The target was the HigA family addiction module antidote protein from Rhodospirillales.

Target sequence: MTRPNIHPGELLTEEFLKPIGVTTDDLARGLKVPHETISAIVGGRRGVCVDTALRLSRYFGTSDRFWLEAQLCYDLEHARGQAHTIQSEVKPLNPAA

Starting binder, 87 residues: MPRLSEEDRRRAQRARAIVADDLEQFKETGRRETLARIARAAVRYLPPPVAELFRRDLEAIDAIPPGRLGELPEALQRIADEFFAEQ

Predicted complex (target, then binder):
Amino acid sequence: MTRPNIHPGELLTEEFLKPIGVTTDDLARGLKVPHETISAIVGGRRGVCVDTALRLSRYFGTSDRFWLEAQLCYDLEHARGQAHTIQSEVKPLNPAA
Amino acid sequence: MPRLSEEDRRRAQRARAIVADDLEQFKETGRRETLARIARAAVRYLPPPVAELFRRDLEAIDAIPPGRLGELPEALQRIADEFFAEQ
Repeated sequence: MTRPNIHPGELLTEEFLKPIGVTTDDLARGLKVPHETISAIVGGRRGVCVDTALRLSRYFGTSDRFWLEAQLCYDLEHARGQAHTIQSEVKPLNPAA
Repeated sequence: MPRLSEEDRRRAQRARAIVADDLEQFKETGRRETLARIARAAVRYLPPPVAELFRRDLEAIDAIPPGRLGELPEALQRIADEFFAEQ
């Protein structure tokens, strides 16, 4: 069982690249993005931006939202340690009394 | 189904959000291989007690021949039913 906060690069590697036999070099060429972009995503050092997410969706035949939702899930869980700070700094909008 | 902690229930909801469009579309598409990969990805987000229920089903997915037309494998159907059952 993998960690609860799964980076999109792990999904890409374990469920797509390895089973299909696509190398990171093949993927970078297929997506028309720099190899460094793919390498960083696979290594967990970079998130999937919107442009790359849509290219991945087209390349692998997922819905347009698949990689975007995976990234959002990762970002929200990653930011959970910031919740206390945000709640102390930003107050909910209060109606005028 | 086992009782889920609030955190595990939240993870299951997020897993459903990640794959909802793809699983909802399985009735409309013949792309069974892609749906199988998406189902495997979704199970990674499920709480451990729930994910274990699908482990053997996911292992059986690799046995489905490429190019098999029109049939949703039983494992994918069971996973789709679990994700859309709400209760």

Every structure and every change in binding described here was computed; none was measured in an experiment.

The first candidate carried the mutation R14Y, on helix 1 of the binder. What R14 touched could not be stated, because the starting design had no reliably modelled position on the target. Following R14Y, the binder was predicted to bind the target less tightly, so the starting design remained the parent. The variant's placement was equally uncertain, and no contact can be cited for Y14. The mutation exchanged a positive charge for a neutral aromatic ring, but whether that caused the decline is unknown.

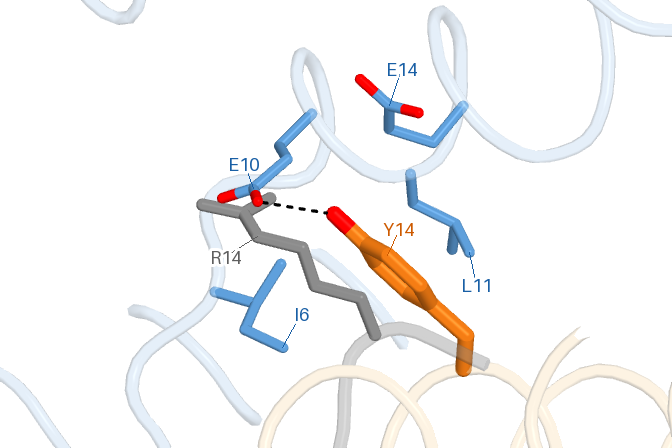
Close-up of R14Y, with the old side chain in gray, the new one in orange and target residues I6, E10, L11 and E14 in blue; the old binder is laid onto the new pose. Throughout, dashed lines are the polar contacts of just the one model drawn; the description keeps to bonds found in a majority of the models.

The next candidate took R40H, on helix 2. The contacts of R40 were likewise unknown in this parent. For the R40H variant, the predicted affinity declined, and the parent was kept. H40 had no trustworthy contacts either. Histidine is smaller than arginine and mostly uncharged at neutral pH, yet nothing in the model tied the result to that difference.

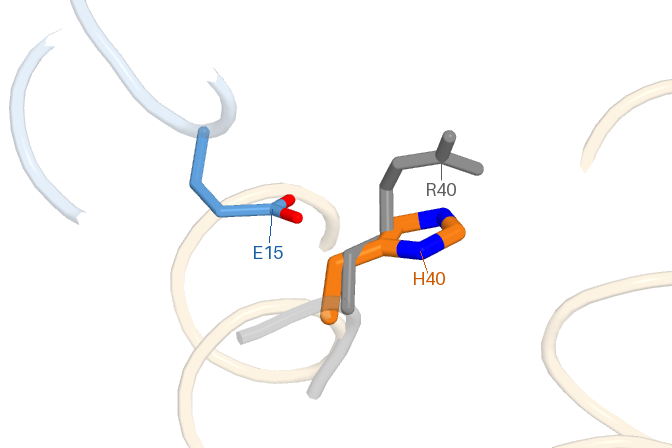
Close-up of R40H, with target residue E15 drawn.

D22E followed, a mutation on helix 1 that lengthened an acidic side chain by one carbon and kept its charge. The partners of D22 were not defined. In complex with the target, D22E was predicted to be an affinity-reducing change, and the parent stood. The model could not settle where E22 lay, so the contacts do not explain the loss.

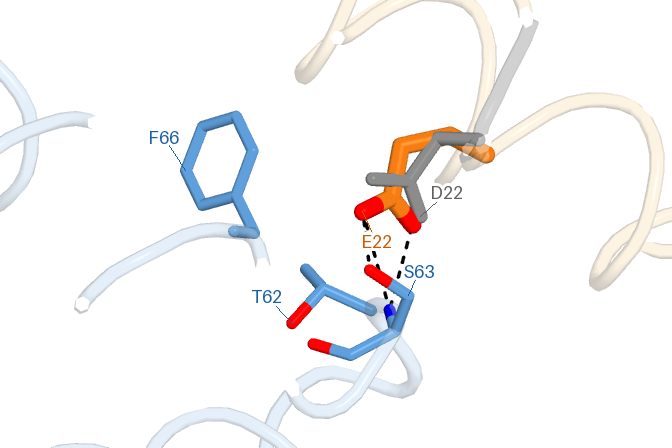
Close-up of D22E, with target residues T62, S63 and F66 drawn.

The next candidate combined D21V on helix 1, R40K on helix 2 and A51E on helix 3. None of the three original residues had an assignable contact. The verdict on D21V + R40K + A51E, by prediction, was an impaired binder, and all three mutations were dropped. The new side chains could not be placed with confidence. One mutation removed a negative charge, one preserved a positive charge and one added a negative charge, and their effects cannot be separated.

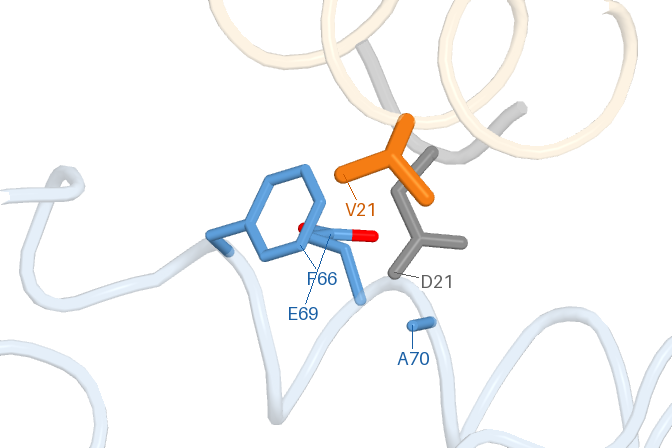
Close-up of D21V, with target residues F66, E69 and A70 drawn and the old binder laid onto the new pose.

P48V then altered the binder's helix 3. The surroundings of P48 were unresolved in the parent. Following P48V, the binder was expected to hold the target less tightly, and the proline was retained. V48 had no dependable contacts. Valine lacks proline's rigid ring, so a change in the local backbone is possible, though this was not shown.

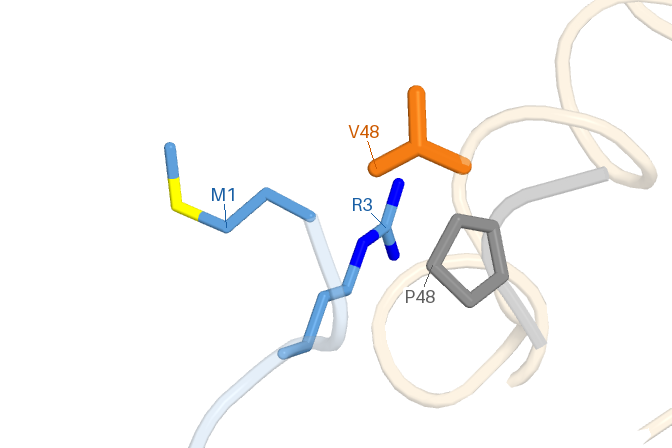
Close-up of P48V, with target residues M1 and R3 drawn.

Y45H was a mutation on helix 2, at another position whose target contacts were undefined in the parent. For the Y45H variant, the computed affinity declined, and Y45 stayed. The placement of H45 was again too uncertain to interpret. Histidine is smaller and more polar than tyrosine, which might suit a greasy contact less well, but no such contact could be confirmed here.

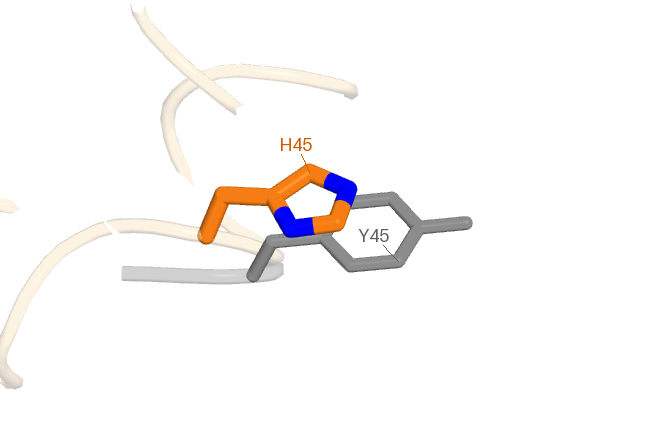
Close-up of Y45H, with the old binder laid onto the new pose; no target residue is close enough to be drawn.

The next candidate joined D22E on helix 1 with I38V and R40H, both on helix 2. The parent still offered no reliable contacts for D22, I38 or R40. In complex with the target, D22E + I38V + R40H was predicted to be a strongly affinity-enhancing change, and the triple variant became the new parent. It also had a confidently modelled pose. E22 hydrogen-bonded to S63 of the target, both to its backbone and to the residue more generally, and lay against S63 and F66. V38 came only lightly near T62 and F66, and H40 only lightly near E15. The E22 contacts probably contributed, since a carboxylate pairs well with polar groups. However, D22E and R40H had each been predicted to weaken the starting design when made alone, and I38V was never isolated, so the gain belongs to the combination.

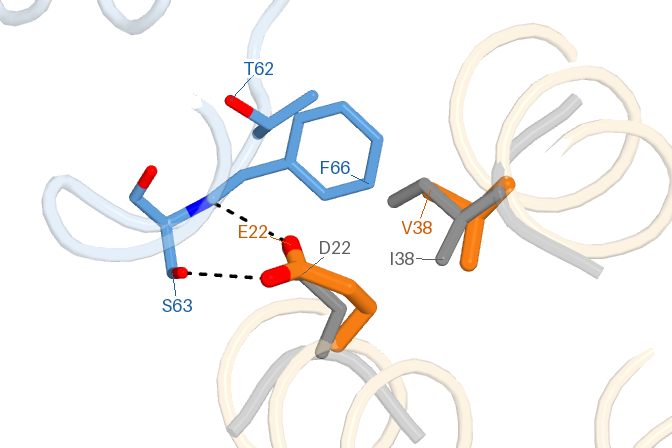
Close-up of D22E and I38V, with target residues T62, S63 and F66 drawn.

P47Y came next, in a loop of the binder. In the new parent, P47 rested against R3 of the target. The verdict on the P47Y variant, by prediction, was a severely impaired binder, and P47 was kept. Confidence in the pose was lost, leaving no contacts to assign to Y47. Tyrosine is much bulkier than proline, so crowding near R3 is a plausible cause.

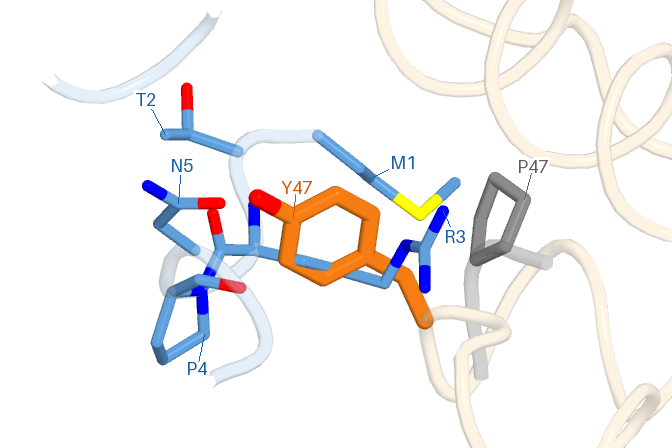
Close-up of P47Y, with target residues M1, T2, R3, P4 and N5 drawn and the variant laid onto the earlier design's pose.

R31T changed another loop residue. R31 had lain against G61 of the target. Following R31T, the binder was predicted to bind far less tightly, and the parent did not change. T31 had no dependable position on the target. Threonine is shorter and uncharged, and probably could not replace the reach of arginine.

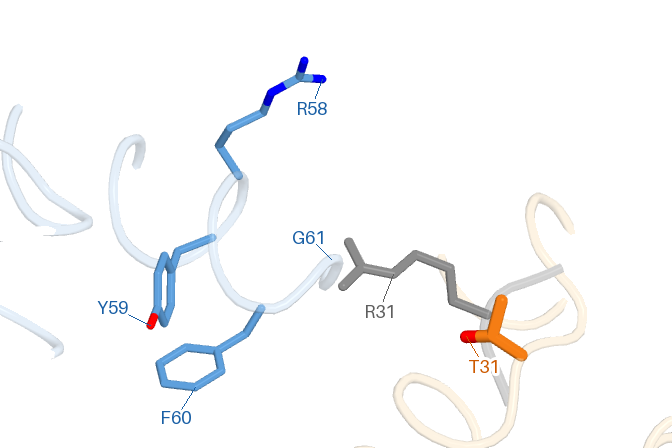
Close-up of R31T, with target residues R58, Y59, F60 and G61 drawn and the variant laid onto the earlier design's pose.

The next candidate combined D8E and E22L on helix 1 with R31G in the loop. D8 had been marginally close to M1 of the target, E22 had hydrogen-bonded to S63 and covered S63 and F66, and R31 had touched G61. For the D8E + E22L + R31G variant, the predicted affinity fell sharply, and none of the mutations was carried forward. The modelled complex was no longer reliable. Leucine cannot make the hydrogen bonds of E22, and glycine has no side chain to stand in for R31, so either loss could have contributed. The triple does not say which mattered more.

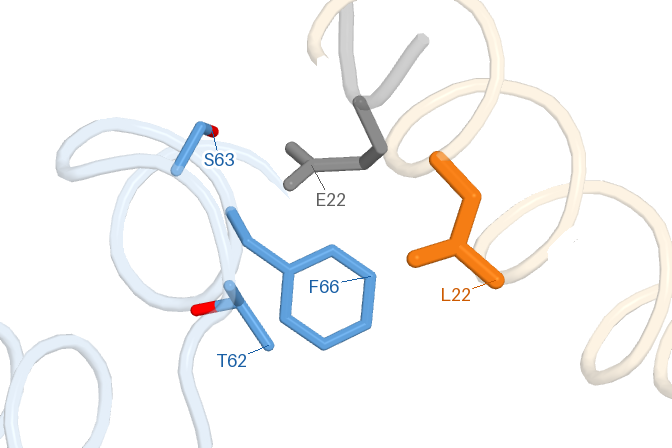
Close-up of E22L, with target residues T62, S63 and F66 drawn.

R14L on helix 1 was then joined to R37Q and R44L on helix 2. R14 had formed a salt bridge with E69 of the target and touched E69 and C73. R37 had hydrogen-bonded to the backbone of E15 and packed against F16, P19 and I20. R44 had made salt bridges with E10 and E15, lain against E10, E14 and E15, and hydrogen-bonded to R3 through its own backbone. In complex with the target, R14L + R37Q + R44L was predicted to be an affinity-neutral change, and the parent was retained. L14 kept its contact with E69 and C73, Q37 still covered E15, F16 and I20, and L44 met R3, I6 and E15. Elsewhere, the binder's E7 gained a salt bridge with R80, while T34 lost its contact with G61. Retained packing may have offset the lost charge pairs, although the effects of the three mutations remain entangled.

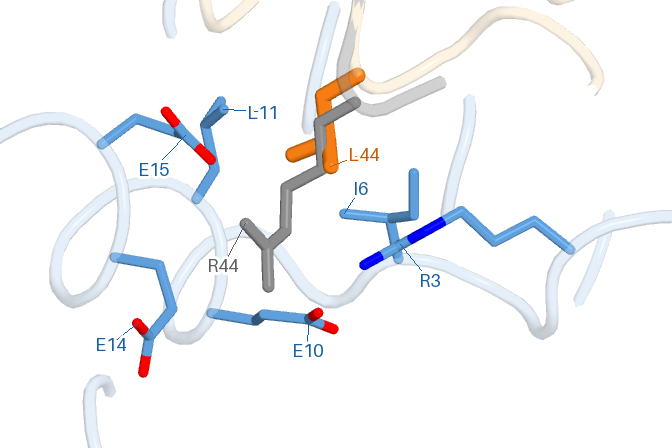
Close-up of R44L, with target residues R3, I6, E10, L11, E14 and E15 drawn.

The next candidate carried R31K in the loop, with A41M and R44K on helix 2. R31 touched G61, A41 sat against F66, and R44 held the salt bridges and packing just described. The verdict on R31K + A41M + R44K, by prediction, was a severely impaired binder, and the parent stood. No contact in the new complex could be trusted. Both lysines preserved positive charge, so charge alone was apparently not enough, but the added bulk of M41 may also have played a part.

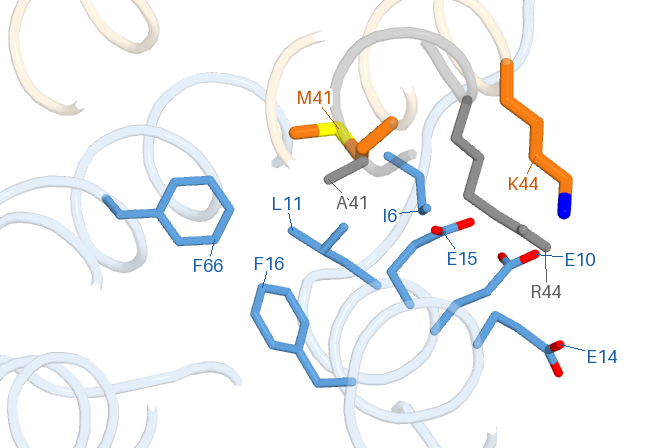
Close-up of R44K and A41M, with target residues I6, E10, L11, E14, E15, F16 and F66 drawn.

Q25N shortened a polar side chain on helix 1. Q25 had lain against T62 and S63 of the target. Following Q25N, the binder was predicted to bind the target more tightly, and N25 was carried into a new parent. It hydrogen-bonded to the backbone of G61 and remained against S63. The new hydrogen bond is a likely reason for the gain, with the shorter amide apparently better suited to this spot.

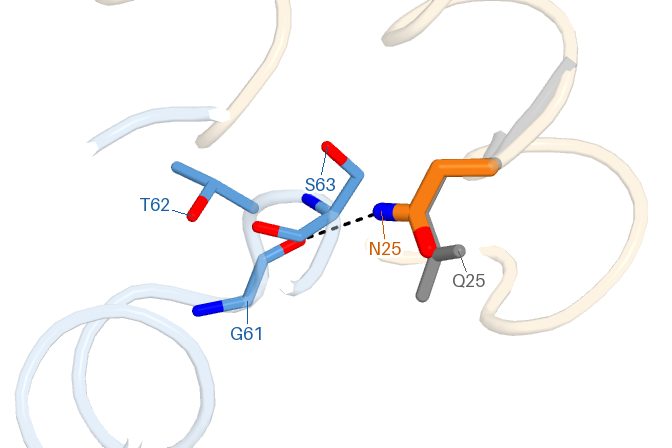
Close-up of Q25N, with target residues G61, T62 and S63 drawn.

I18F was made in helix 1, where I18 had packed against F66 of the target. For the I18F variant, the modelled affinity declined, and isoleucine was kept. F18 lay against E69 and A70 instead. R14 lost its salt bridge and packing with E69, and A41 lost its contact with F66. The larger ring probably disturbed its neighbors.

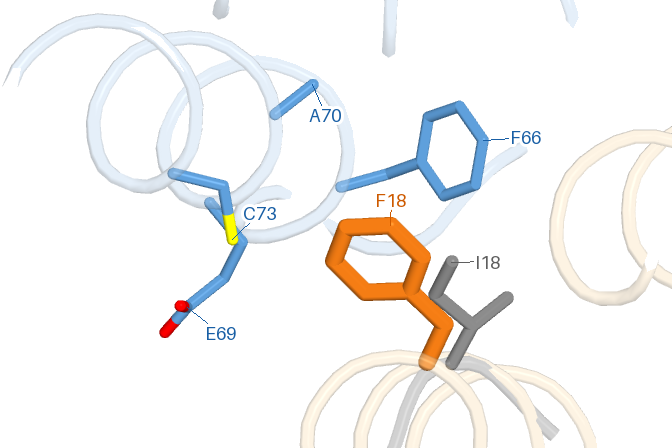
Close-up of I18F, with target residues F66, E69, A70 and C73 drawn.

The next candidate combined R10V and E22D on helix 1 with R31Y in the loop. R10 had paired with E77 and lain against R80, despite the like charge there. E22 had hydrogen-bonded to S63 and touched T62, S63 and F66. R31 had hydrogen-bonded to the backbone of R58 and Y59 and rested on G61. In complex with the target, R10V + E22D + R31Y was predicted to be an affinity-reducing change, and the parent was unchanged. D22 kept the hydrogen bonds to S63 but lost F66, while V10 and Y31 had no lasting contact with the target. N25 also lost its hydrogen bond to G61. The missing arginine contacts probably outweighed new ones made by E7, I18 and V38, but the triple cannot apportion the loss.

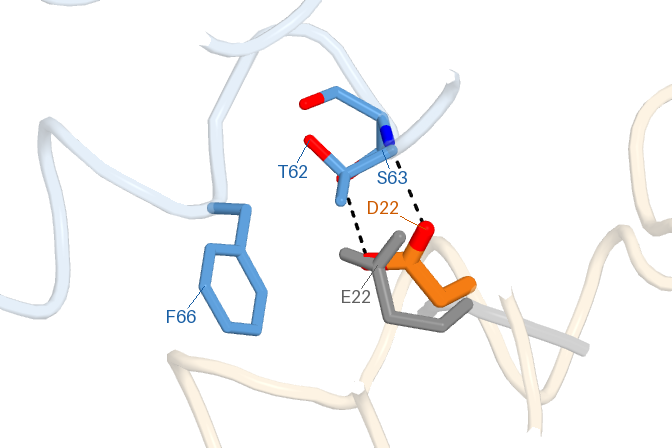
Close-up of E22D, with target residues T62, S63 and F66 drawn.

Y45L returned to helix 2, where Y45 packed against I6 and L11 of the target. The verdict on the Y45L variant, by prediction, was an impaired binder, and tyrosine stayed. L45 still met I6 and L11, so the direct contacts do not explain the decline. Other contacts shifted: R11 lost its hydrogen bond to the backbone of R3, and R14 lost its salt bridge with E69. Those losses may account for the result.

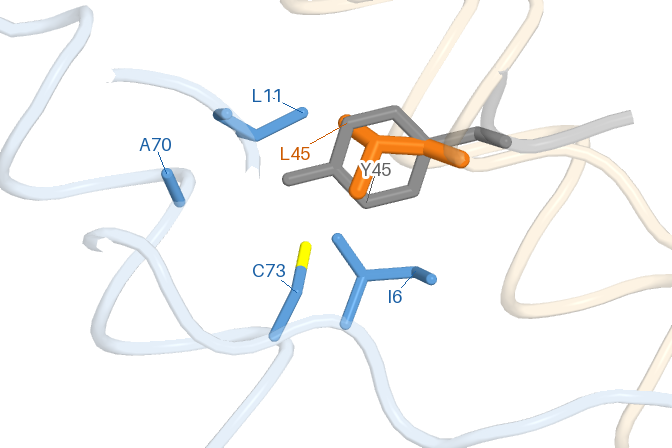
Close-up of Y45L, with target residues I6, L11, A70 and C73 drawn.

R37K was tested alone on helix 2. R37 hydrogen-bonded to the backbone of E15 and packed against F16, P19 and I20. Following R37K, the binder was predicted to hold the target far less tightly, and the parent kept R37. K37 touched only F16, and R14 and R44 each lost a packing contact, with E69 and E10 respectively. The reduced packing is a likely cause; glutamine, tolerated here within an earlier triple, had preserved more of it.

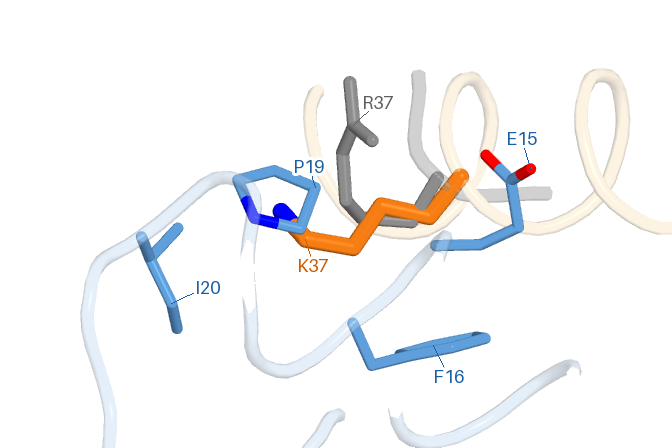
Close-up of R37K, with target residues E15, F16, P19 and I20 drawn.

L69A trimmed a side chain on helix 4, where L69 had no lasting contact with the target. For the L69A variant, the predicted affinity improved, and A69 entered the new parent. A69 did not engage the target either. The interface therefore offers no direct explanation, and any effect on the binder's own fold is speculation.

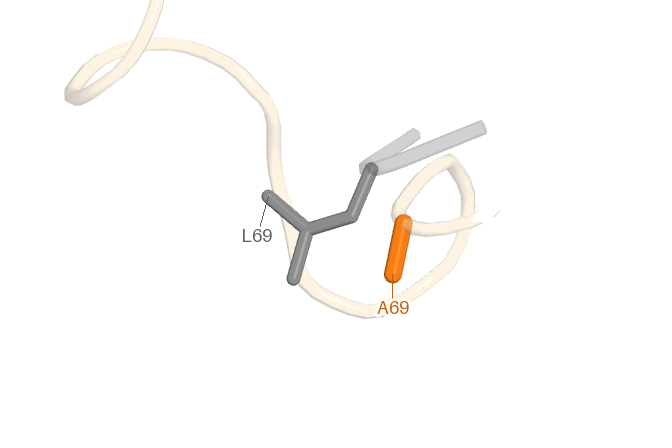
Close-up of L69A; no target residue is close enough to be drawn.

I18F was then made again, now beside A69. I18 still packed against F66 of the target. In complex with the target, I18F was predicted to be a strongly affinity-reducing change, and the parent held. F18 again lay against E69 and A70, and A41 again lost F66. The repeated shift suggests that the larger aromatic ring fitted this site poorly in both backgrounds.

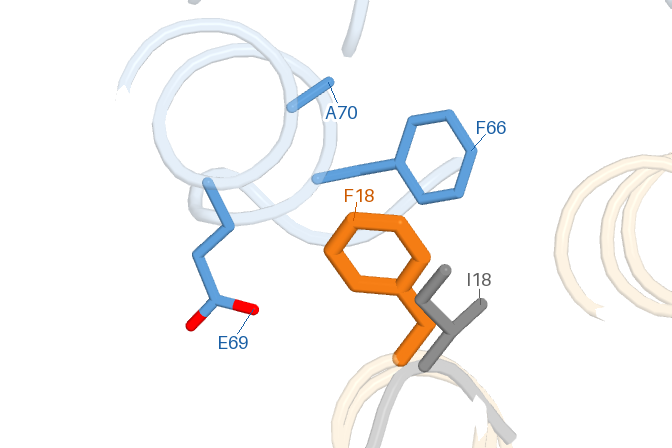
Close-up of I18F in the later parent, with target residues F66, E69 and A70 drawn.

The overall best design was therefore the parent carrying D22E, I38V, R40H, Q25N and L69A, predicted to bind far better than the starting binder.

Final sequence: MPRLSEEDRRRAQRARAIVADELENFKETGRRETLARVAHAAVRYLPPPVAELFRRDLEAIDAIPPGRAGELPEALQRIADEFFAEQ

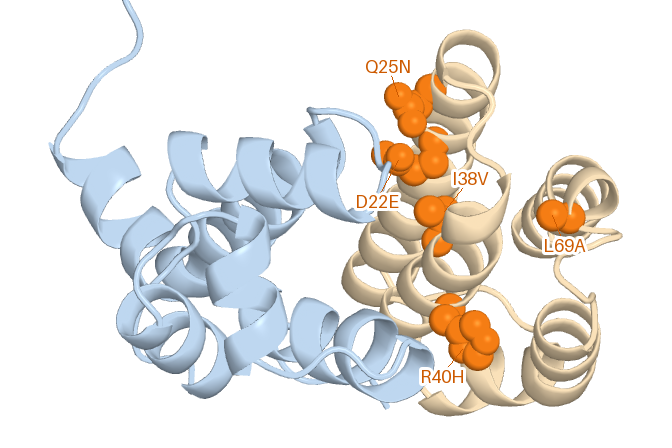
The whole final complex, with the target in pale blue, the binder in pale orange and the side chains that differ from the start as orange spheres.

Taken together, the predictions favor a binder that meets this target with arginines, a few well-placed polar groups and compact hydrophobic side chains. Position 31 most clearly favors arginine, which reaches G61 and the backbone near R58: threonine alone was strongly unfavorable, and glycine, lysine and tyrosine all appeared in weakened combinations. Position 37 favors a side chain that can cover E15, F16 and I20. Arginine did so, lysine did not, and glutamine was tolerated only in company. R14 and R44 suit the acidic residues E69, E10 and E15, although leucine at both positions was accepted in one combination.

Near S63, the predictions favor glutamate at position 22, with the caution that its benefit appeared only alongside I38V and R40H. Asparagine at position 25 is supported by a mutation tested alone. At position 18, isoleucine against F66 is preferred to phenylalanine, and at position 45, tyrosine against I6 and L11 is preferred to leucine or histidine. The prolines at 47 and 48, close to R3, are also best left in place. The main things to avoid are shortening or replacing R31, reducing the coverage provided by R37, and forcing bulk into positions 18 and 47. The benefit of alanine at position 69 is a reminder that a residue away from the interface can matter for reasons the contacts do not reveal.